Engineer: The target is a 2Fe-2S ferredoxin-type domain-containing protein: MTSIFCLRVTINFVERDGEVVSVKAKLGETLLDVAKDYDISLEGACEGTLACSTCHLILKPEIYETLPEPTDEELDMLDLAFGLSDTSRLGCQITITQEMDNMTVEVPKESYDVRQ

The starting minibinder has 81 residues: LKELIREMRLFADRILKSSEYYSLMKKARSIDDALDALKYTHKHIYKAYKNGRVSSRDIRRFNKMWIELRRQVREEERARQ

Backbone model:
Amino acid sequence: MTSIFCLRVTINFVERDGEVVSVKAKLGETLLDVAKDYDISLEGACEGTLACSTCHLILKPEIYETLPEPTDEELDMLDLAFGLSDTSRLGCQITITQEMDNMTVEVPKESYDVRQ
Amino acid sequence: LKELIREMRLFADRILKSSEYYSLMKKARSIDDALDALKYTHKHIYKAYKNGRVSSRDIRRFNKMWIELRRQVREEERARQ
């Protein structure tokens, strides 16, 4: 927090039970980094290396449309995720910017099914 | 392309220690069928990972192979145009 850009933004996570947890995120962190710092129920088994789909988050369309397009690799990993939406992204691939202040992201509800 | 699909199937069989998903791979008649079968296989690898039966290294290896497979599919589609 000592750089010339020590700004933080508020990110609102909607947890699986519907509770909204508002947190302060540093510019330059990823959504996965922020979720881990505040113990949000986001797994991130690949530790941000884009080798898993466990950091899947659902964004509001208006924010989704402002982000850089996902790479082919992100889209390929999203194909493995459960509970996909038209505005799904991997949290490890989204870097916090000033425009994201007060944005809301949804943690997907239960996507894991023991039978499937 | 076919070789990578075979490698992924064999790897999945080894880490899941189960042949119950094998029949879907044997019945695949197209690349799309094989992709669907591998997505189904991934669901079971993930379940096994959550239950502690598959390591994080193994599921990450499967996922990296998946990314490479999808890259090869896109390359083959371009070659047809």
């Amino acid at each position: 927090m000592t750089s010339i850009f020590c700004l933080r933004v508020t990110i609102n996570f909607v947890e699986r039970d519907g509770e909204v947890v508002s947190v302060k995120a540093k510019l330059g962190e990823t959504l996965l980094d922020v979720a881990k710092d505040y113990d949000i129920s986001l797994e991130g088994a690949c530790e941000g290396t884009l080798a898993c789909s466990t950091c899947h988050l659902i964004l509001k369309p208006e924010i989704y449309e402002t982000l850089p397009e996902p790479t082919d690799e992100e889209l390929d990993m999203l194909d493995l995720a459960f509970g996909l939406s038209d505005t799904s992204r991997l949290g490890c691939q989204i870097t916090i910017t000033q425009e994201m202040d007060n944005m809301t992201v949804e943690v997907p509800k239960e996507s894991y099914d023991v039978r499937q | 392309l076919k070789e990578l699909i075979r490698e992924m199937r064999l790897f999945a069989d080894r880490i899941l220690k189960s042949s119950e998903y094998y029949s879907l791979m044997k019945k695949a008649r197209s690349i799309d069928d094989a992709l669907d079968a591998l997505k189904y296989t991934h669901k079971h690898i993930y379940k096994a990972y959550k239950n502690g039966r598959v390591s994080s290294r193994d599921i990450r290896r499967f996922n990296k192979m998946w990314i490479e497979l999808r890259r090869q599919v896109r390359e083959e589609e371009r070659a047809r145009q």

Where do they meet?

Analyst: The binder's third and fourth helices face an acidic helical stretch of the target, including D72, E73, D76 and D79, with hydrophobic M77 and L80 among them. Target loops add E43, A45, A51, F82, Y112 and V114. Every structure and outcome here is computed, not measured.

Engineer: What happens with K43->Q and K64->M in the binder?

Analyst: Predicted binding stays about the same, so the start remains the incumbent, our best design so far. In helix 3, glutamine only grazes target F82, where lysine rested. In helix 4, either residue at 64 just brushes target A51.

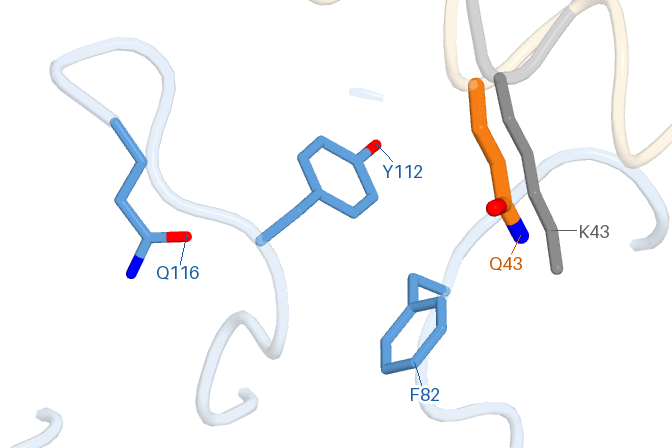
K43->Q, with the old side chain gray, the new one orange and target F82, Y112 and Q116 blue. In every panel, a dashed line is a polar contact in that particular model; the discussion ignores those that don't recur across predictions.

Engineer: And H44->P with Y46->H, in helix 3?

Analyst: That is predicted to impair binding severely. Binder Y46 hydrogen-bonds to target E43 and lies against T54, F82 and Y112, while binder H44 has no steady contact. The new design cannot be placed reliably. Proline may disrupt the helix, or histidine may cover too little surface.

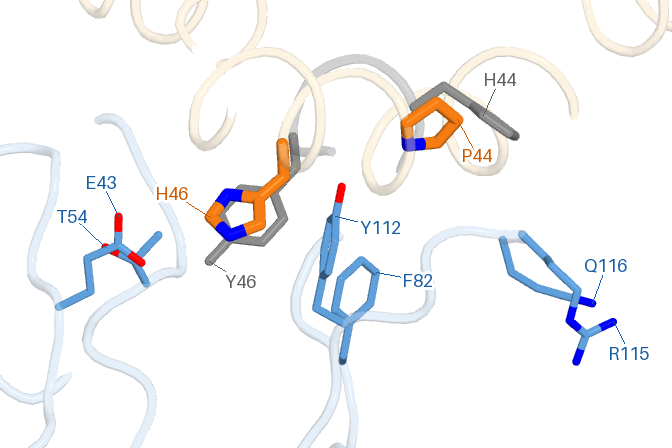
Y46->H and H44->P laid onto the earlier pose, with target E43, T54, F82 and Y112.

Engineer: What about R60->T and I67->L, in helix 4?

Analyst: They are predicted to improve binding, and this design becomes the incumbent. Threonine touches target C46 and A51 more lightly than arginine. Leucine keeps target E73 and M77 and adds D76, which gains a salt bridge from binder R70 but loses packing from binder W66. Leucine may fit the acidic helix better, though neither replacement is isolated.

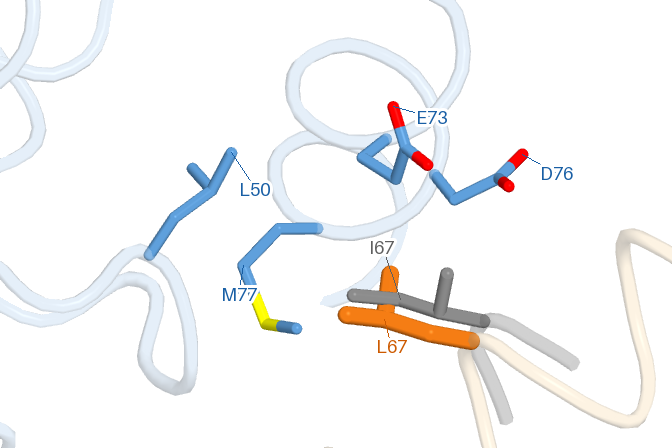
I67->L beside target L50, E73, D76 and M77.

Engineer: How does Y49->N with R70->I fare?

Analyst: Predicted binding is greatly impaired, and no dependable pose emerges. In the incumbent, Y49 in helix 3 rests on target A45, and R70 in helix 4 pairs with target D76 and D79. Losing the ring, the charge or both could be responsible.

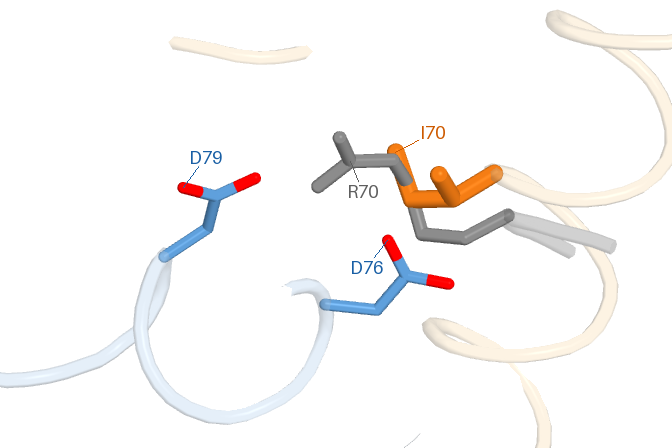
R70->I beside target D76 and D79.

Engineer: Suppose we take S19->G and K47->I?

Analyst: Expected binding hardly moves. Binder position 19, in helix 2, has no steady target contact either way. Isoleucine at 47, in helix 3, lies against target Y112 as lysine does. A new hydrogen bond from binder Y46 to target E110 brings no evident benefit.

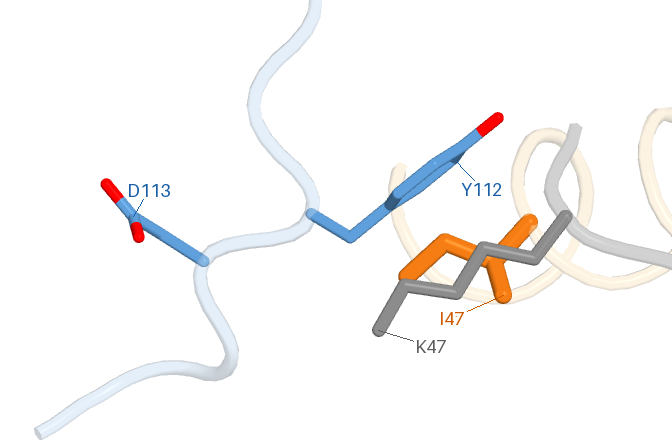
K47->I beside target Y112 and D113.

Engineer: And K47->I alone?

Analyst: It leaves predicted binding essentially unchanged, so it is not kept. Lysine's packing against target Y112 gives way to glancing contact with Y112 and V114, suggesting that the charge is dispensable here.

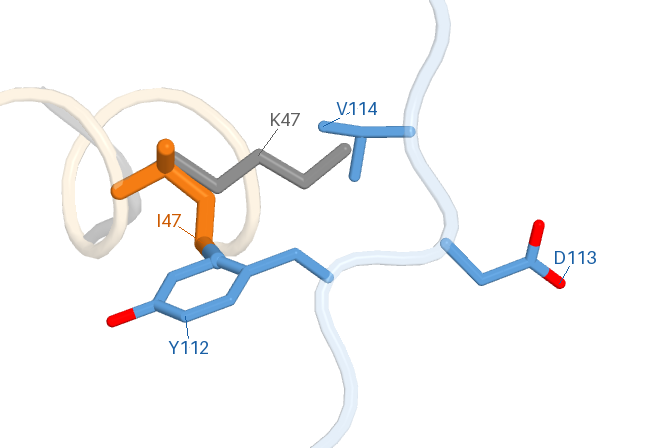
K47->I beside target Y112, D113 and V114.

Engineer: What does R70->Y do?

Analyst: This single replacement is predicted to impair binding sharply. No reliable pose remains. Tyrosine cannot reproduce arginine's salt bridges to target D76 and D79, so those carboxylates probably need a positive partner.

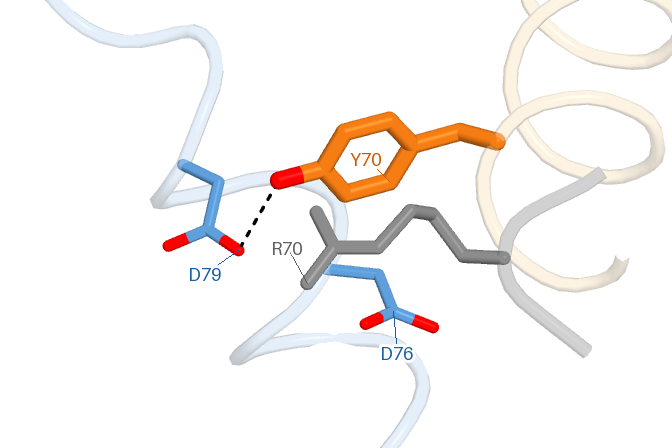
R70->Y beside target D76 and D79.

Engineer: How about K64->V with R74->T?

Analyst: The pair is predicted to impair binding. In helix 4, threonine gives up arginine's salt bridges to target D72 and D76, and valine loosens contact with target A51. Binder R70 also loses target D79, and binder Y46 loses target F82. Reduced charge pairing is a plausible cause.

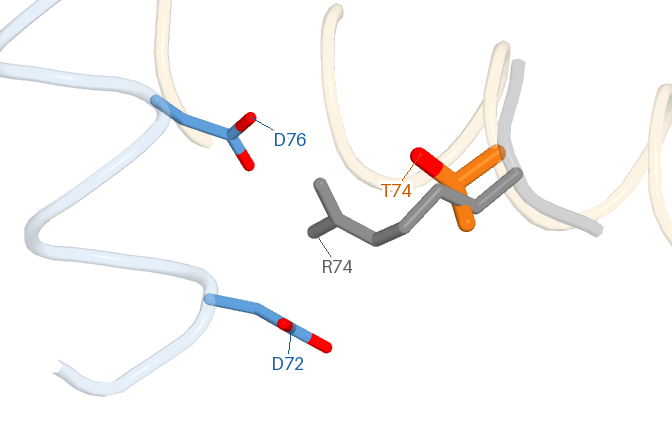
R74->T beside target D72 and D76.

Engineer: And K43->R with R70->K?

Analyst: Modelled binding holds level, and the incumbent stays. Arginine at 43 still rests on target F82, although binder Y46 loses that contact. Lysine at 70 preserves the bridges to target D76 and D79, which suggests that charge matters more than arginine's shape.

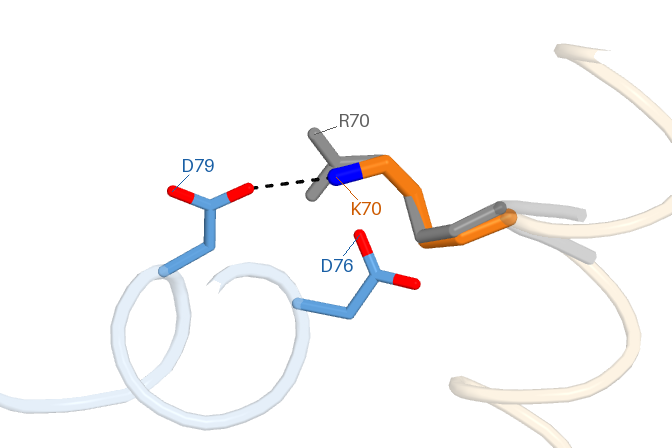
R70->K beside target D76 and D79.

Engineer: What follows from K39->M and K50->E, in helix 3?

Analyst: Little change in binding is predicted. Methionine settles against target D79 and L80, which lysine only skims, while glutamate forfeits the salt bridge to target E43. Binder T60 also packs closer to target A51. The gains may offset the loss, or none may matter much.

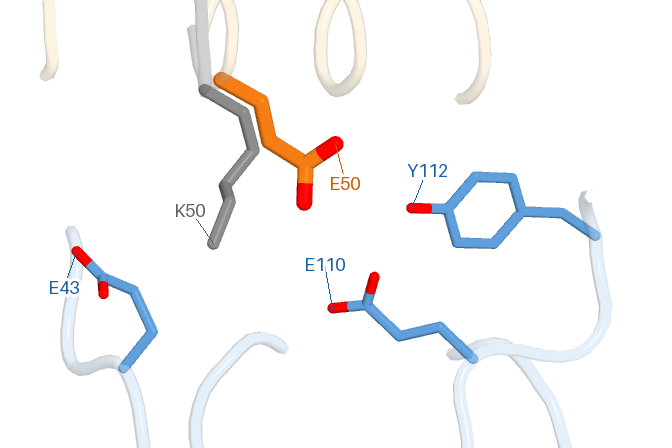
K50->E beside target E43, E110 and Y112.

Engineer: What about Y49->I and K64->I?

Analyst: Together they are predicted to impair binding. Binder position 49 trades target A45 for V114, and position 64 leaves target A51. Binder Y46 gains target V114, but binder K50 loses target E43. The branched side chains may suit these loops less well, though their effects cannot be separated.

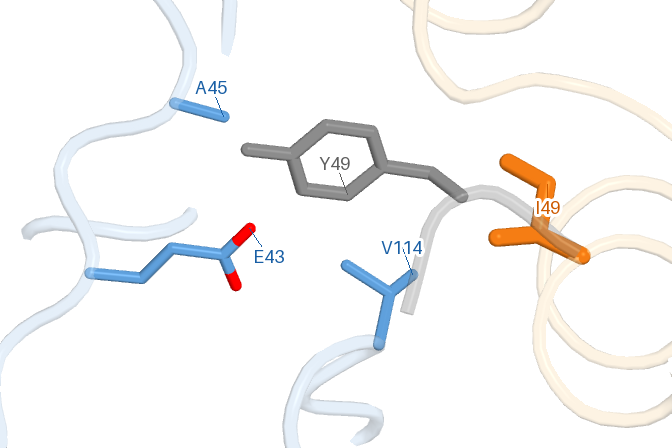
Y49->I beside target E43, A45 and V114.

Engineer: And K39->F with R70->Y?

Analyst: Binding is predicted to be heavily impaired, with no trustworthy pose. Binder K39 only skims target D79 and L80, whereas binder R70 bridges target D76 and D79. R70->Y does similar damage alone, so this says little about phenylalanine.

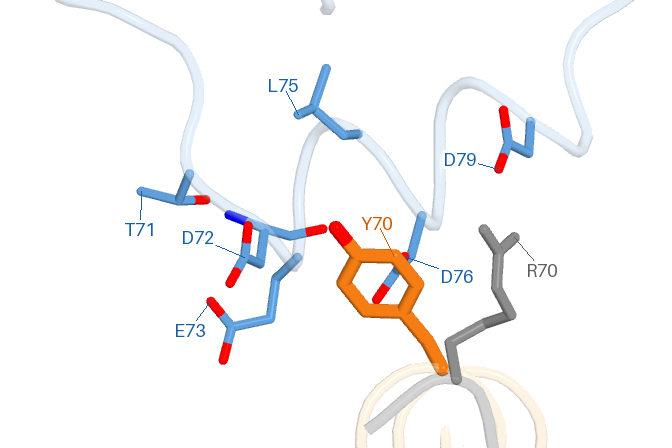
R70->Y laid onto the earlier pose, with target D72, E73, D76 and D79.

Engineer: How does K39->N with K50->E compare?

Analyst: It is predicted to impair binding greatly. Asparagine hydrogen-bonds to the backbone of target D79 and rests on L80, while glutamate again loses target E43. Since K50->E is tolerated alongside methionine, the residue at 39 seems to matter, but the contacts do not explain so large a drop.

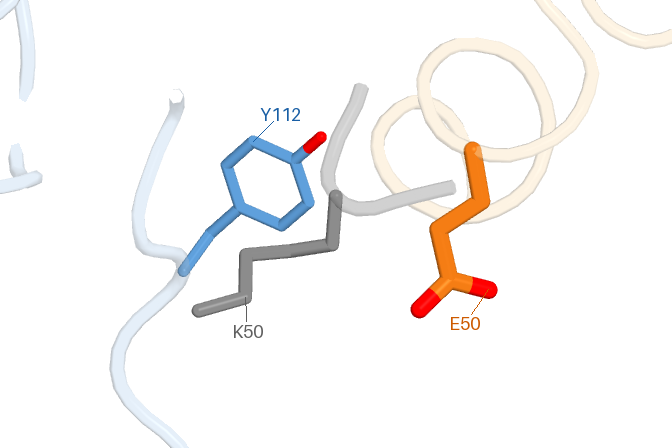
K50->E near target Y112, with the old binder laid onto the new pose.

Engineer: What of S56->A with R70->K?

Analyst: Predicted binding is comparable, and neither is carried forward. Serine and alanine at 56, in helix 4, both just brush target A45. Lysine again bridges target D76 and D79, consistent with either positive residue serving.

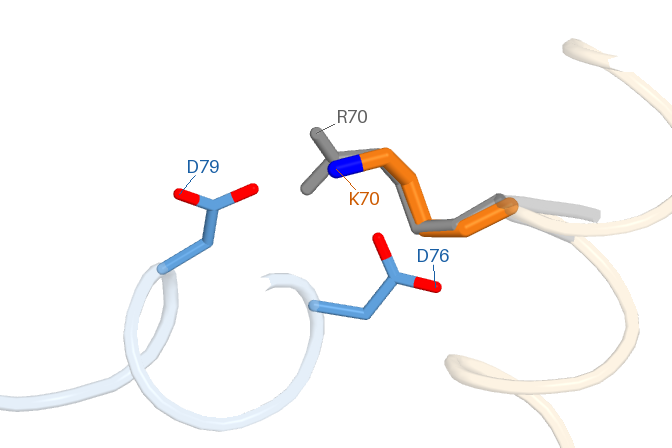
R70->K beside target D76 and D79.

Engineer: And N63->G, in helix 4?

Analyst: This is predicted to improve binding, making a new incumbent. Glycine gives up a hydrogen bond to the backbone of target A51 and most of the packing against A51 and M77. Elsewhere, binder Y49 gains a hydrogen bond to target E43 and binder S56 settles on target A45, although binder K50 nears the like-charged target R16. Removing the side chain may let its neighbours seat better, outweighing glycine's usual cost in a helix.

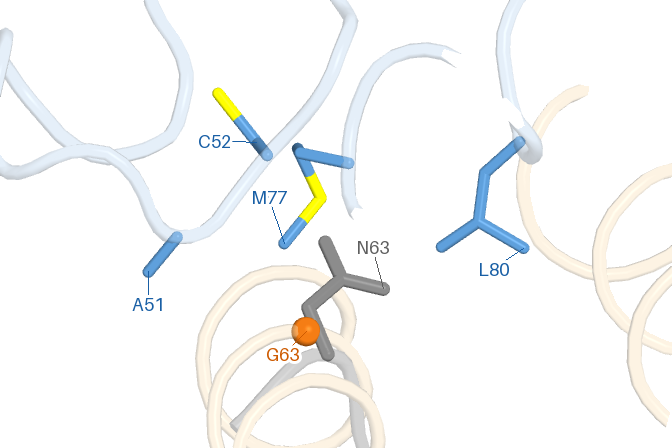
N63->G beside target A51, C52, M77 and L80.

Engineer: What happens with K39->N and R74->Y?

Analyst: The design is predicted to impair binding severely. Asparagine leaves target D79 and only grazes L80, while tyrosine loses the bridges to target D72 and D76. The pose shifts, and binder Y49 and S56 lose their newly gained contacts. Removing two positive charges beside an acidic surface probably contributes.

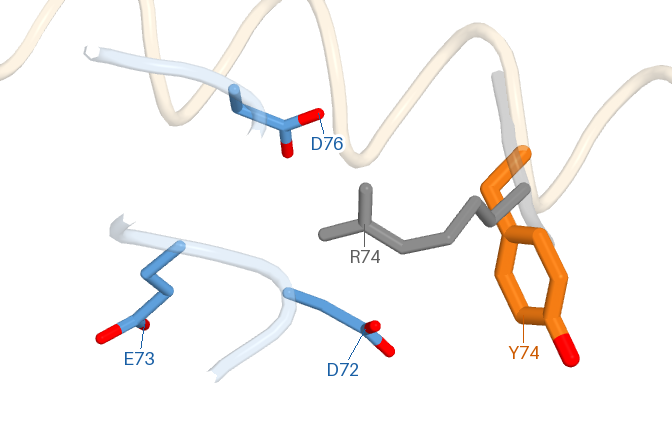
R74->Y beside target D72, E73 and D76.

Engineer: And K39->Y with Y46->K?

Analyst: Predicted binding is impaired. Binder position 39 moves from target D79 to L80, and lysine at 46 keeps target T54 but loses F82. Binder Y49 loses its bond to target E43, while binder S56 swaps packing for a backbone hydrogen bond at target A45. The missing ring at 46 may matter, though it is not isolated.

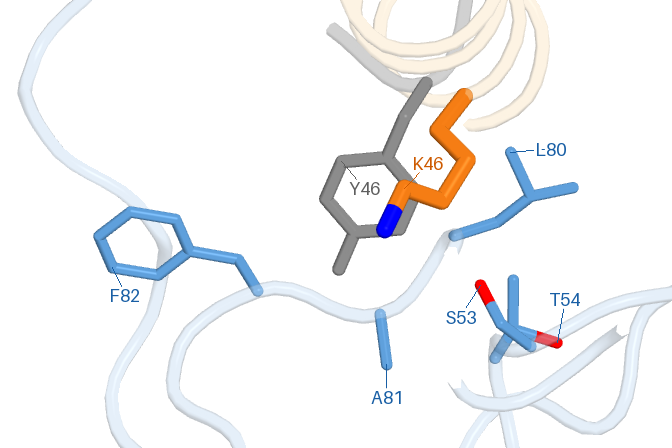
Y46->K beside target S53, T54, L80 and F82.

Engineer: How about T60->V and W66->V, in helix 4?

Analyst: They are predicted to impair binding drastically, leaving the pose uncertain. In the incumbent, T60 rests on target C46, and W66 covers target L80 while hydrogen-bonding to the backbone of target D76. Valine has neither tryptophan's reach nor its side-chain donor, but position 60 may share the blame.

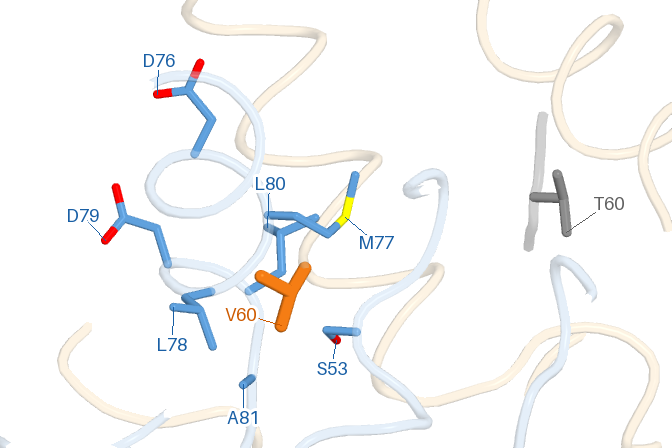
T60->V laid onto the earlier pose, with target S53, D76, M77 and L80.

Engineer: What about K47->I with I59->L?

Analyst: This pair is predicted to improve binding, and the design becomes the incumbent. Where lysine grazes target Y112, isoleucine packs against F82 and V114. Binder K43 and H44 also close on target V114, and binder W66 regains packing with target D76. Position 59, in helix 4, still only brushes target A45, A51 and T54. Better hydrophobic coverage may explain the gain, but K47->I alone is neutral in an earlier incumbent, so it may depend on binder L59 or G63.

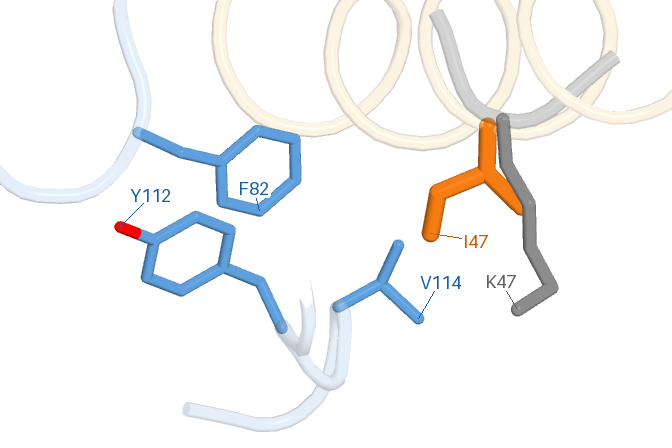
K47->I beside target F82, Y112 and V114.

Engineer: Which design is best overall?

Analyst: The one carrying K47->I, I59->L, R60->T, N63->G and I67->L. It is predicted to bind far better than the start, with a confidently modelled interface. Its sequence is: LKELIREMRLFADRILKSSEYYSLMKKARSIDDALDALKYTHKHIYIAYKNGRVSSRDLTRFGKMWLELRRQVREEERARQ

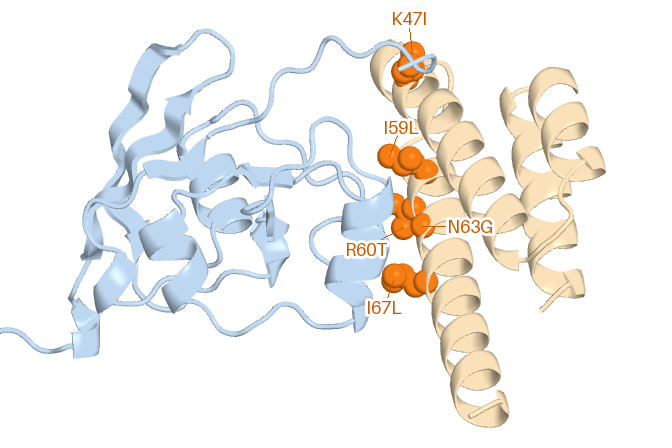
The final complex, with the target pale blue, the binder pale orange and side chains that differ from the start as orange spheres.

Engineer: So what does this target want from a binder?

Analyst: The predictions favor positive charge facing the target's acidic helix: arginine or lysine at binder position 70 for target D76 and D79 and, less certainly, arginine at 74 for target D72 and D76. They favor keeping the binder's aromatics, with W66 on target L80, Y46 on target T54 and F82, and Y49 by target E43 and A45, though that evidence comes from paired replacements.

Glycine is favored over asparagine at binder position 63. Binder T60 and L67 are favored as a pair, as are I47 and L59, with I47 covering target F82 and V114. The predictions argue against uncharged residues at binder position 70 and, more tentatively, against proline within helix 3, asparagine at 39 and valine or isoleucine at 64.